# A nanobody against the UPF0122 protein FD40_GL000774

The starting design is a 116-residue nanobody that lies against a largely helical face of FD40_GL000774, a UPF0122 protein from Lactobacillaceae. All structures and outcomes here are computed predictions, and none comes from an assay.

Target sequence: MKIEKNERLTQLFGFYGILLTDIQQQYFSDYYFADLSLAEIAENSSVSRQAIFDNLKRTVKLLEDYEAKLKLAAHFTQIDEGLDVVLAKLEQHELESATTEVRKIKKIIEEN

Starting nanobody: EVQLQASGGGLVQAGGSLRLSCAASRSPFGVLREGWYRQAPGKQRELVASINNGGSTIYPDSVKGRFAISRDNAENTVYLQMNSLKPEDTAVYYCNTLVYGGRVFWGQGTQVTVSS

In silico complex, binder last:
Amino acid sequence: MKIEKNERLTQLFGFYGILLTDIQQQYFSDYYFADLSLAEIAENSSVSRQAIFDNLKRTVKLLEDYEAKLKLAAHFTQIDEGLDVVLAKLEQHELESATTEVRKIKKIIEEN
Amino acid sequence: EVQLQASGGGLVQAGGSLRLSCAASRSPFGVLREGWYRQAPGKQRELVASINNGGSTIYPDSVKGRFAISRDNAENTVYLQMNSLKPEDTAVYYCNTLVYGGRVFWGQGTQVTVSS
């Protein structure tokens, strides 16, 4: 049994992990942040590997459903990327262009 | 950048106690969960204790009733009280802090050695 790891899931957990149950948070943390195998988590928790697998699959589904509705990760990414552009323009002494980009970022916040 | 400093390890006889500390260099923004893991030679890392932002704790059966995790937010420090220590508790102990945004910070390990 295996669940694919990716950085998007850890980002989603960063926004929505507070909404998960205590056990969901712990198993996710063990697998994705502490890099424990399903077998090691199961042994430590005195449950089956299938139970860990099913819990993690449910947790991933919940995180994806929260993002589909709330889009916090998507909005954070938009703002973060816009700020990188602002910094680059400021370093090039392009003040009007940097100001325009700041206004775009503020519009994202105001419309969402 | 938040840096975690783990300390308090040492050599102790079976049945003894130790208190580990994990001090953060500054208050982490948006803590979700803090924990202690251990790794014995030739073994994989395992969870020892965790505490969520509401104070609820989780322990594996191997340490339940013997170990206690606690947090002091004013000092930005997490503690692990280890009682009734056994030789199988011998390991390097690591603390971590998981925060909003999907970031995790790890402390350097502190060695705990329990002699029989």
């Amino acid at each position: 049994m295996k669940i694919e790891k990716n950085e998007r899931l850890t980002q989603l957990f960063g926004f929505y992990g507070i909404l998960l149950t205590d056990i969901q948070q712990q198993y996710f943390s063990d697998y994705y942040f502490a890099d424990l195998s399903l077998a090691e988590i199961a042994e430590n928790s005195s449950v089956s590997r299938q139970a860990i697998f099913d819990n993690l699959k449910r947790t991933v589904k919940l995180l994806e459903d929260y993002e589909a509705k709330l889009k916090l990760a998507a909005h954070f990414t938009q703002i973060d990327e816009g700020l990188d552009v602002v910094l680059a323009k400021l370093e090039q002494h392009e003040l009007e262009s940097a100001t325009t980009e700041v206004r775009k970022i503020k519009k994202i916040i105001e419309e969402n | 950048e938040v840096q975690l400093q783990a300390s308090g390890g040492g050599l102790v006889q079976a049945g003894g106690s130790l208190r580990l500390s994990c001090a953060a260099s500054r208050s982490p923004f948006g803590v979700l969960r803090e924990g202690w893991y251990r790794q014995a030679p030739g073994k994989q890392r395992e969870l020892v204790a965790s505490i969520n932002n509401g104070g609820s704790t989780i322990y594996p059966d191997s340490v339940k009733g013997r170990f206690a995790i606690s947090r002091d937010n004013a000092e930005n420090t997490v503690y692990l009280q280890m009682n009734s220590l056994k030789p199988e508790d011998t390991a390097v102990y690591y603390c971590n802090t998981l925060v909003y945004g999907g970031r995790v910070f790890w402390g350097q390990g502190t060695q705990v050695t329990v002699s029989s």

Numbering runs sequentially along each chain. The nanobody's Arg33, Ser50, Asn52 and Ser56 make hydrogen bonds within a polar patch formed by target Asp22, Gln25 and Gln26. In CDR3, Leu98 and Val104 pack against target Phe33, while framework residues reach target Asp30, Ala34, Glu40 and Ser46.

Each design mutates the reference, the best nanobody so far, and its mutations are kept only if it ranks higher.

## 1. G101S and G102A

With G101S and G102A, the design ranks far lower and has no reliable pose. In the reference, Gly101 hydrogen-bonds backbone to backbone with target Gly14, and Gly102 grazes the surface. Replacing both glycines may restrict how CDR3 bends.

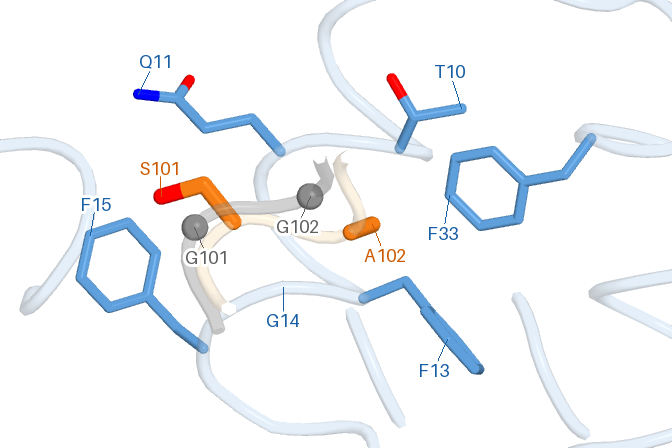
G101S and G102A, overlaid on the reference pose near target Thr10, Gly14 and Phe33, with old side chains gray, new ones orange and target residues blue. Here and below, any dashes link polar atoms that lie close in one sampled model; the description keeps to bonds found in a majority of the models.

## 2. R33K, G101A and V104N

R33K, G101A and V104N underperform badly in silico, leaving the placement uncertain. Lysine keeps the charge that Arg33 offers target Asp22 but has fewer hydrogen-bond donors, and asparagine is a polar substitute for the valine on target Phe33.

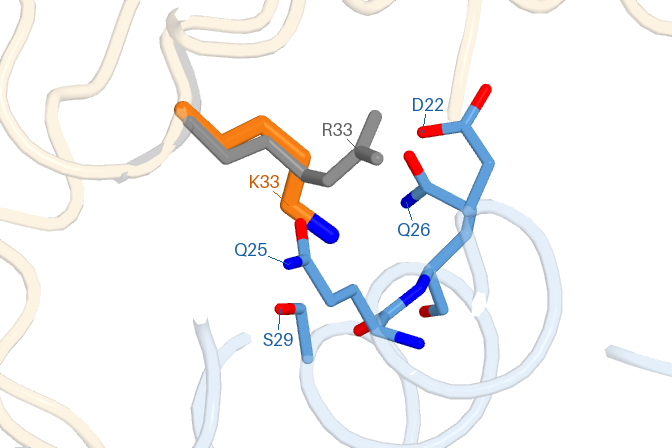
R33K overlaid on the reference pose near target Asp22, Gln25 and Gln26.

## 3. L98V and G102L

Predicted binding is sharply reduced by L98V with G102L. No dependable pose emerges, though valine may be too short to reach target Phe13 and Phe33 as Leu98 does.

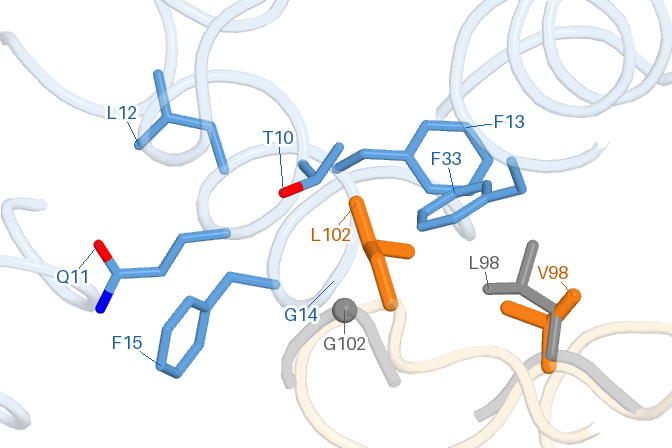
L98V and G102L overlaid on the reference pose near target Phe13 and Phe33.

## 4. R33Y and L98W

The pair R33Y and L98W comes out far behind in the prediction, without a settled pose. Tyrosine cannot form Arg33's salt bridge to target Asp22, and tryptophan may crowd the site that leucine fills.

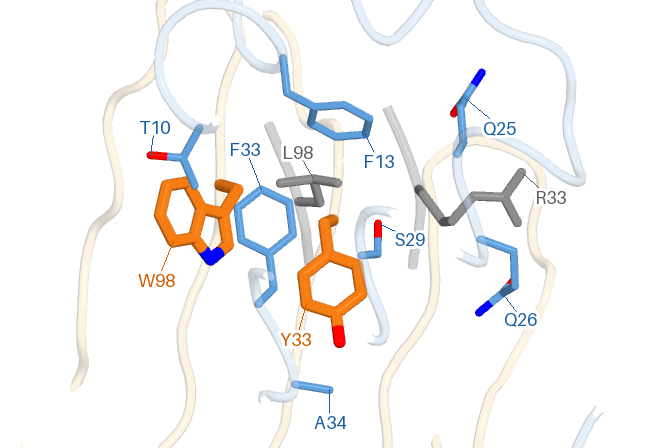
R33Y and L98W near target Phe13, Gln26 and Phe33.

## 5. S56A and G102R

Combining S56A with G102R gives a lower rank. Ala56 lacks the hydroxyl that bonded to target Asp22. Arg102 gains packing on target Thr10 and Gln11, and Leu32 on target Gln25, apparently too little to compensate.

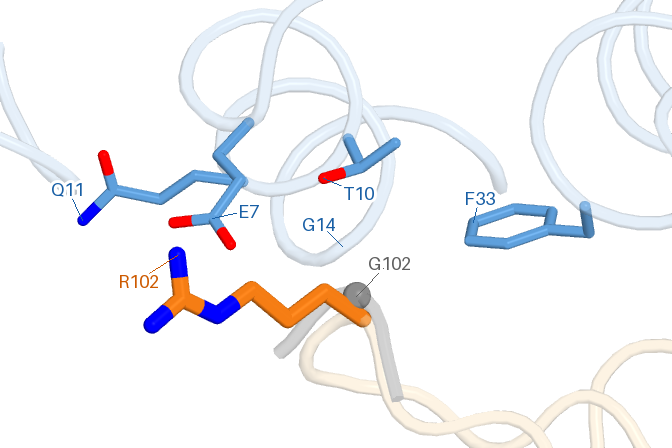
G102R near target Thr10 and Gln11.

## 6. L32V, R33K and G101L

L32V, R33K and G101L rank much lower. Lys33 merely rests against target Gln25 and Gln26, losing the salt bridge and hydrogen bonds. Val32 trades target Ile18 for Phe13, and Leu101 trades its backbone bond for target Phe15 and Phe76. The new packing seems a poor exchange for polar anchoring.

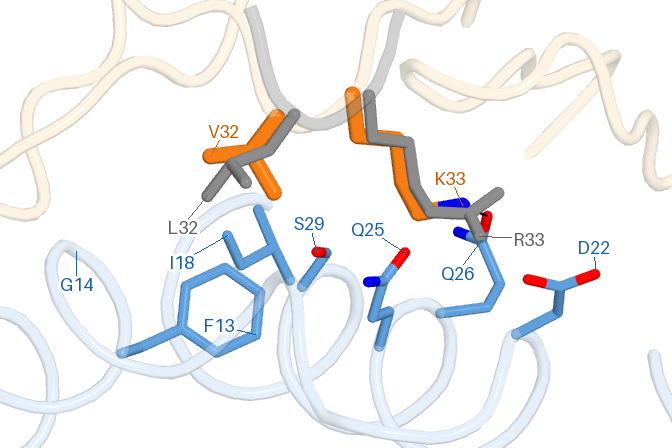
R33K and L32V near target Phe13, Ile18, Asp22 and Gln26.

## 7. S50R, L98M and G102S

The design carrying S50R, L98M and G102S underperforms heavily in silico and cannot be placed with confidence. Arginine may be too large for the spot where Ser50 bonds to target Gln26, but the three effects are inseparable.

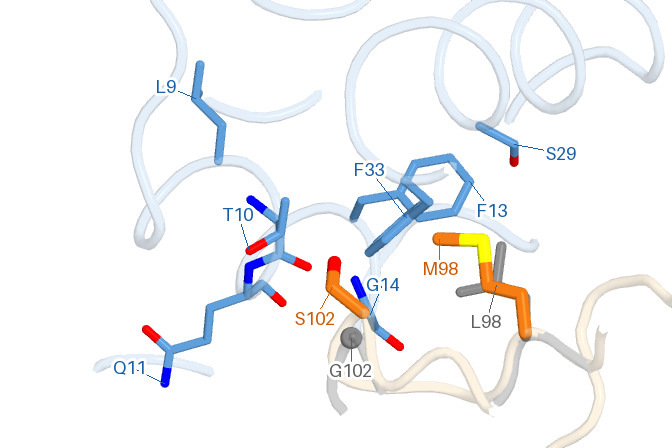
L98M and G102S overlaid on the reference pose near target Thr10, Phe13 and Phe33.

## 8. N52Y, I58T and Y100S

With N52Y, I58T and Y100S, predicted binding is reduced. The nanobody shifts, and both Tyr52 and Arg33 now bond to target Asp30 instead of Asp22. Thr58 loses isoleucine's packing, and Ser100 only brushes target Gly14. Asp30 appears not to be an equivalent anchor.

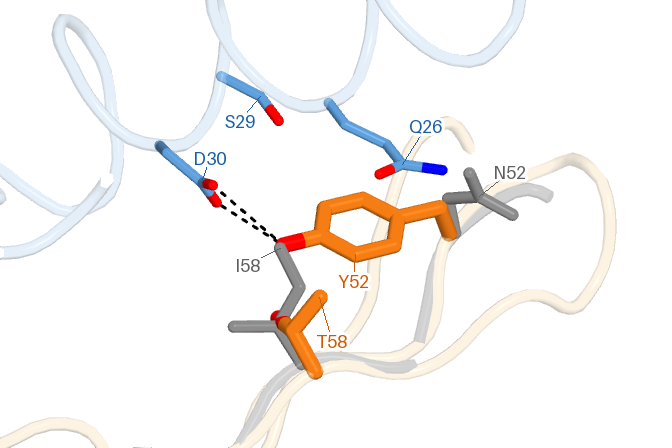
N52Y and I58T near target Gln26 and Asp30, with the old binder overlaid on the new pose.

## 9. S50G and G102S

S50G plus G102S ranks far below the reference, with no trustworthy pose. Glycine removes the hydroxyl available to target Gln26, although Ser102 may share responsibility.

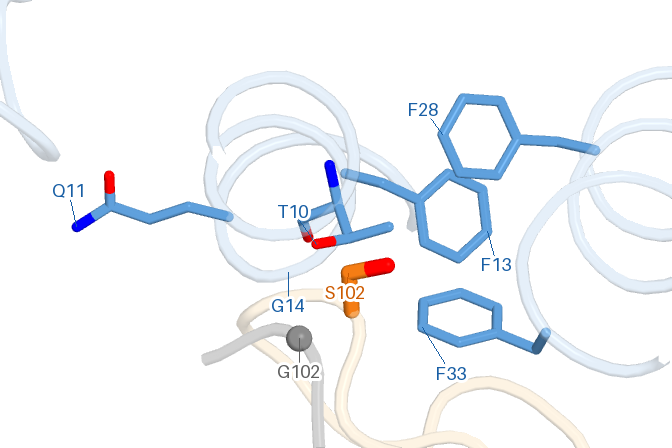
G102S overlaid on the reference pose near target Thr10, Gly14 and Phe33.

## 10. L32V and T57R

L32V and T57R come out behind in the prediction. The shorter Val32 loses target Ile18, and Arg57 finds no lasting partner. Hydrogen bonds also disappear from Arg33 and Asp61, suggesting that the disturbance spreads.

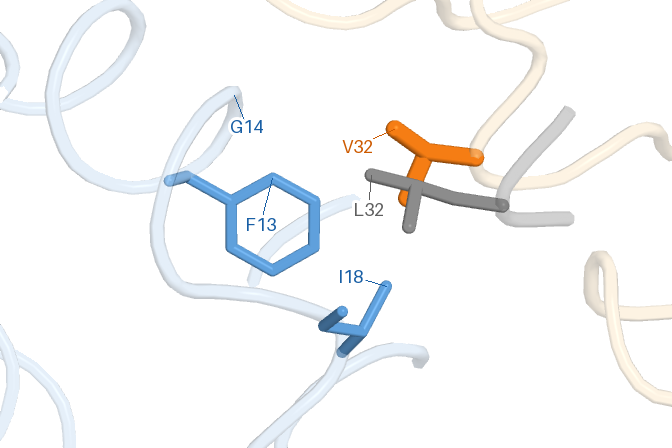
L32V near target Phe13, Gly14 and Ile18.

## 11. R33D, Y100Q and G101E

Predicted binding is greatly reduced with R33D, Y100Q and G101E. The pose is unresolved, but aspartate in place of Arg33 would put a negative charge near target Asp22, plausibly turning attraction into repulsion.

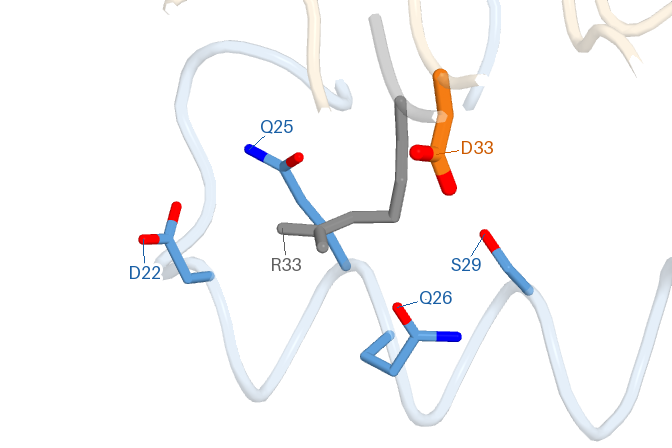
R33D near target Asp22, Gln25 and Gln26.

## 12. R33K, L98Y and Y100R

Together, R33K, L98Y and Y100R rank far lower. Lys33 bonds to target Gln26 but misses Asp22, so charge alone seems insufficient. Tyr98 keeps target Phe33 while swapping Phe13 for Ser29. Arg100 makes little contact, and Gly101 loses its backbone bond.

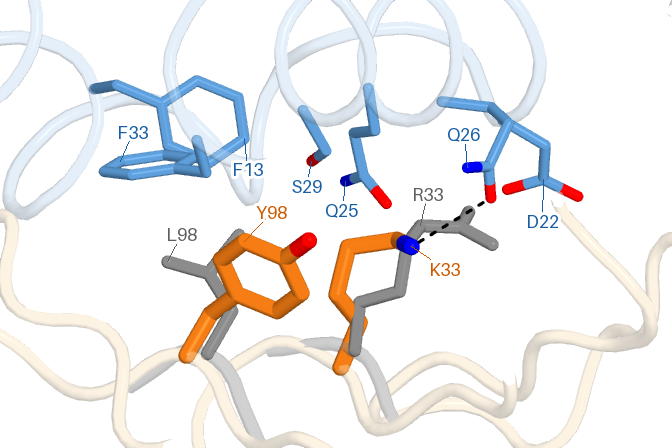
R33K and L98Y near target Asp22, Gln26, Ser29 and Phe33.

## 13. R33I, I58N and Y100L

R33I, I58N and Y100L underperform in silico. In a shifted pose, Ile33 leaves the polar patch for target Phe13, Gly14 and Phe33, while Leu100 meets target Phe15 and Phe76. Asn58 retains only faint contact, and Tyr37 loses its bonds to target Gln26 and Asp30. Hydrophobic contact again seems not to replace the polar network.

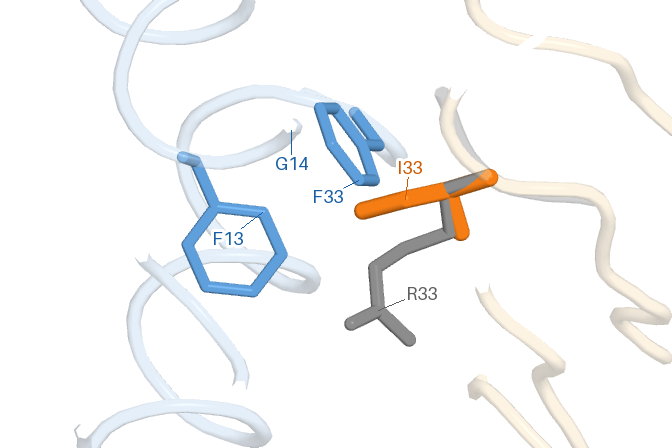
R33I near target Phe13, Gly14 and Phe33, with the old binder overlaid on the new pose.

## 14. N52Y, T57R and L98Y

The combination N52Y, T57R and L98Y falls far behind in the prediction and yields no convincing pose. Bulky tyrosines may fit poorly where Asn52 bonds to target Asp22 and Leu98 meets the target's phenylalanines.

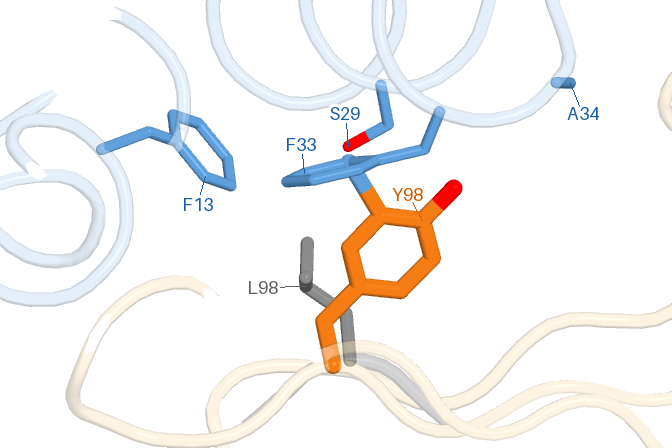
L98Y near target Phe13, Ser29 and Phe33.

## 15. R33T and N53F

With R33T and N53F, the design ranks lower. Neither new residue holds a stable contact, and threonine is probably too short to span the polar patch. The pose moves, parting Tyr37 and Ser50 from their hydrogen bonds to target Gln26.

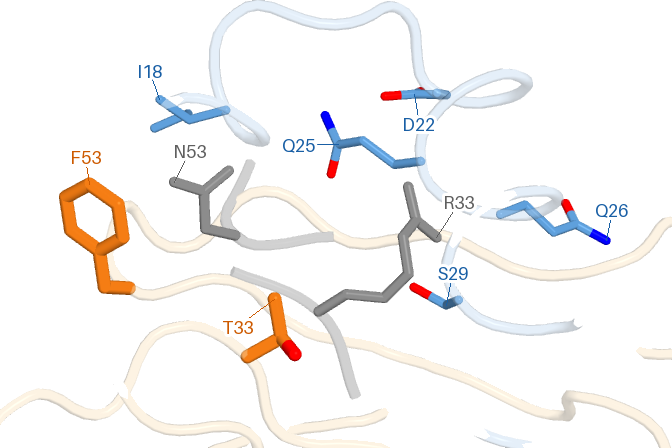
R33T and N53F near target Ile18, Asp22 and Gln26.

## 16. S56L and G102N

S56L with G102N leaves predicted binding much reduced and the pose in doubt. Leucine cannot supply Ser56's hydrogen bond to target Asp22; the contribution of Asn102 is unknown.

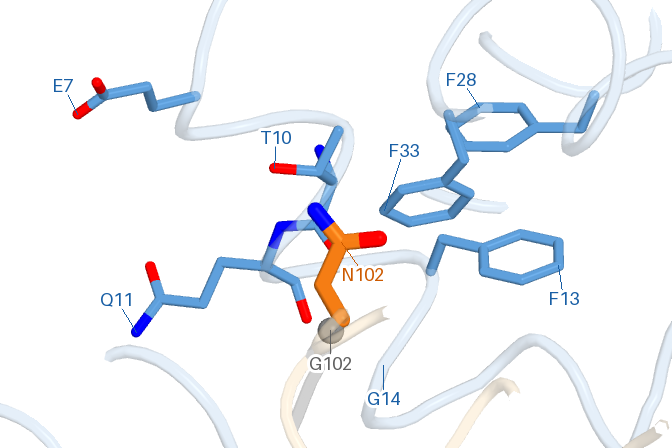
G102N overlaid on the reference pose near target Thr10, Gly14 and Phe33.

## 17. E34S, Y100Q and G102A

E34S, Y100Q and G102A outperform the reference in silico, and all three are kept. Where Tyr100 only skimmed the surface, the Gln100 amide can reach the target backbone, and hydrogen bonds form to Gly14 and Phe15. Ala102 now packs on target Thr10 and Phe33. Ser34, like the glutamate before it, has no steady contact.

Arg33 loses its bond to the target Asp22 backbone but keeps the salt bridge, and the Leu47 backbone gains a bond to target Asn44. Y100Q and G102A each appeared earlier in lower-ranked designs, so their value seems to depend on the accompanying mutations.

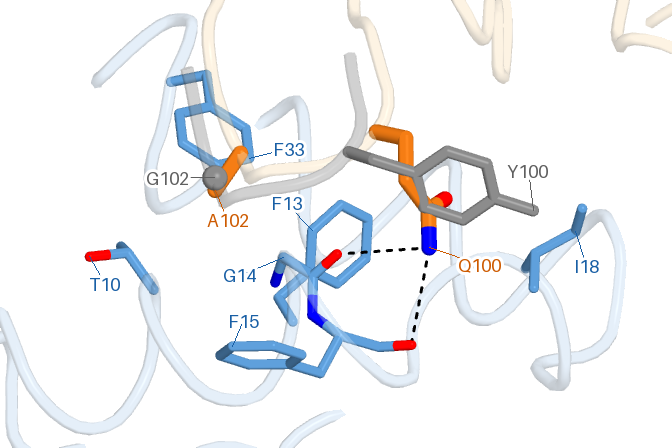
Y100Q and G102A near target Thr10, Gly14, Phe15 and Phe33.

## 18. V99L and G101S

Added to the new reference, V99L and G101S rank higher and are kept. The contacts do not explain the gain: position 99 still has no steady partner, Ser101 lacks glycine's backbone bond to target Gly14, and Gln100 loses its bond to target Phe15. Ser101 and Ala102 ranked far lower in design 1, so the surrounding residues probably matter.

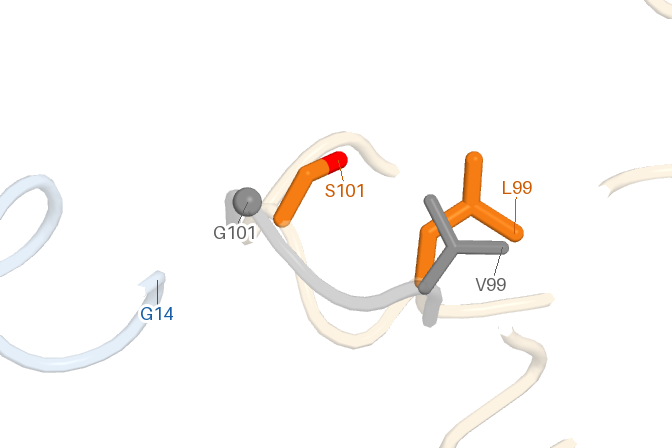
G101S and V99L, shown with target Gly14.

## The final design

Design 18 is the best overall, carrying E34S, V99L, Y100Q, G101S and G102A. It ranks above the start, and its interface is predicted with moderate confidence.

Final nanobody: EVQLQASGGGLVQAGGSLRLSCAASRSPFGVLRSGWYRQAPGKQRELVASINNGGSTIYPDSVKGRFAISRDNAENTVYLQMNSLKPEDTAVYYCNTLLQSARVFWGQGTQVTVSS

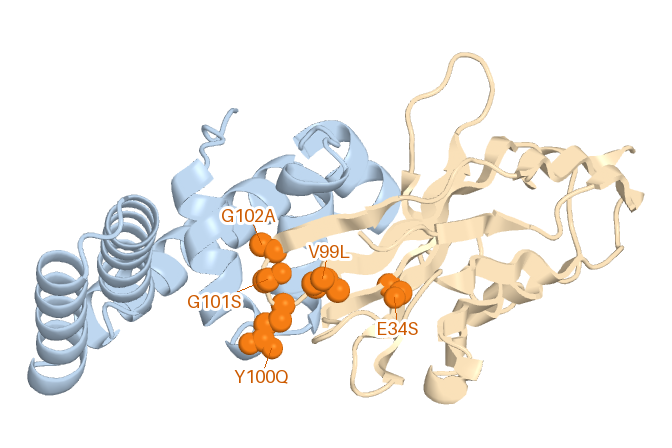
The final complex, with the target pale blue, the nanobody pale orange and side chains that differ from the start as orange spheres.

## What the target asks of a binder

The predictions favor an intact polar network around target Asp22, Gln25 and Gln26. On the nanobody, this means arginine at 33, small hydrogen-bonding side chains at 50, 52 and 56, and Tyr37 bridging target Gln26 and Asp30. Every design replacing Arg33 ranks lower, even with lysine, although no mutation was tested alone.

They also favor medium-sized aliphatic packing, with Leu32 on target Ile18, Ile58 beside the polar patch, Leu98 on target Phe13 and Phe33, and Val104 on target Phe33. The room for improvement appears to lie mainly in nanobody positions 99 to 102, where the final design sets Gln100 against target Ile18 and a small Ala102 against the two phenylalanines.

The predictions argue against aromatic residues at 98, side chains larger than alanine at 102, and any trade of the hydrogen bonds around target Asp22 and Gln26 for hydrophobic contact elsewhere.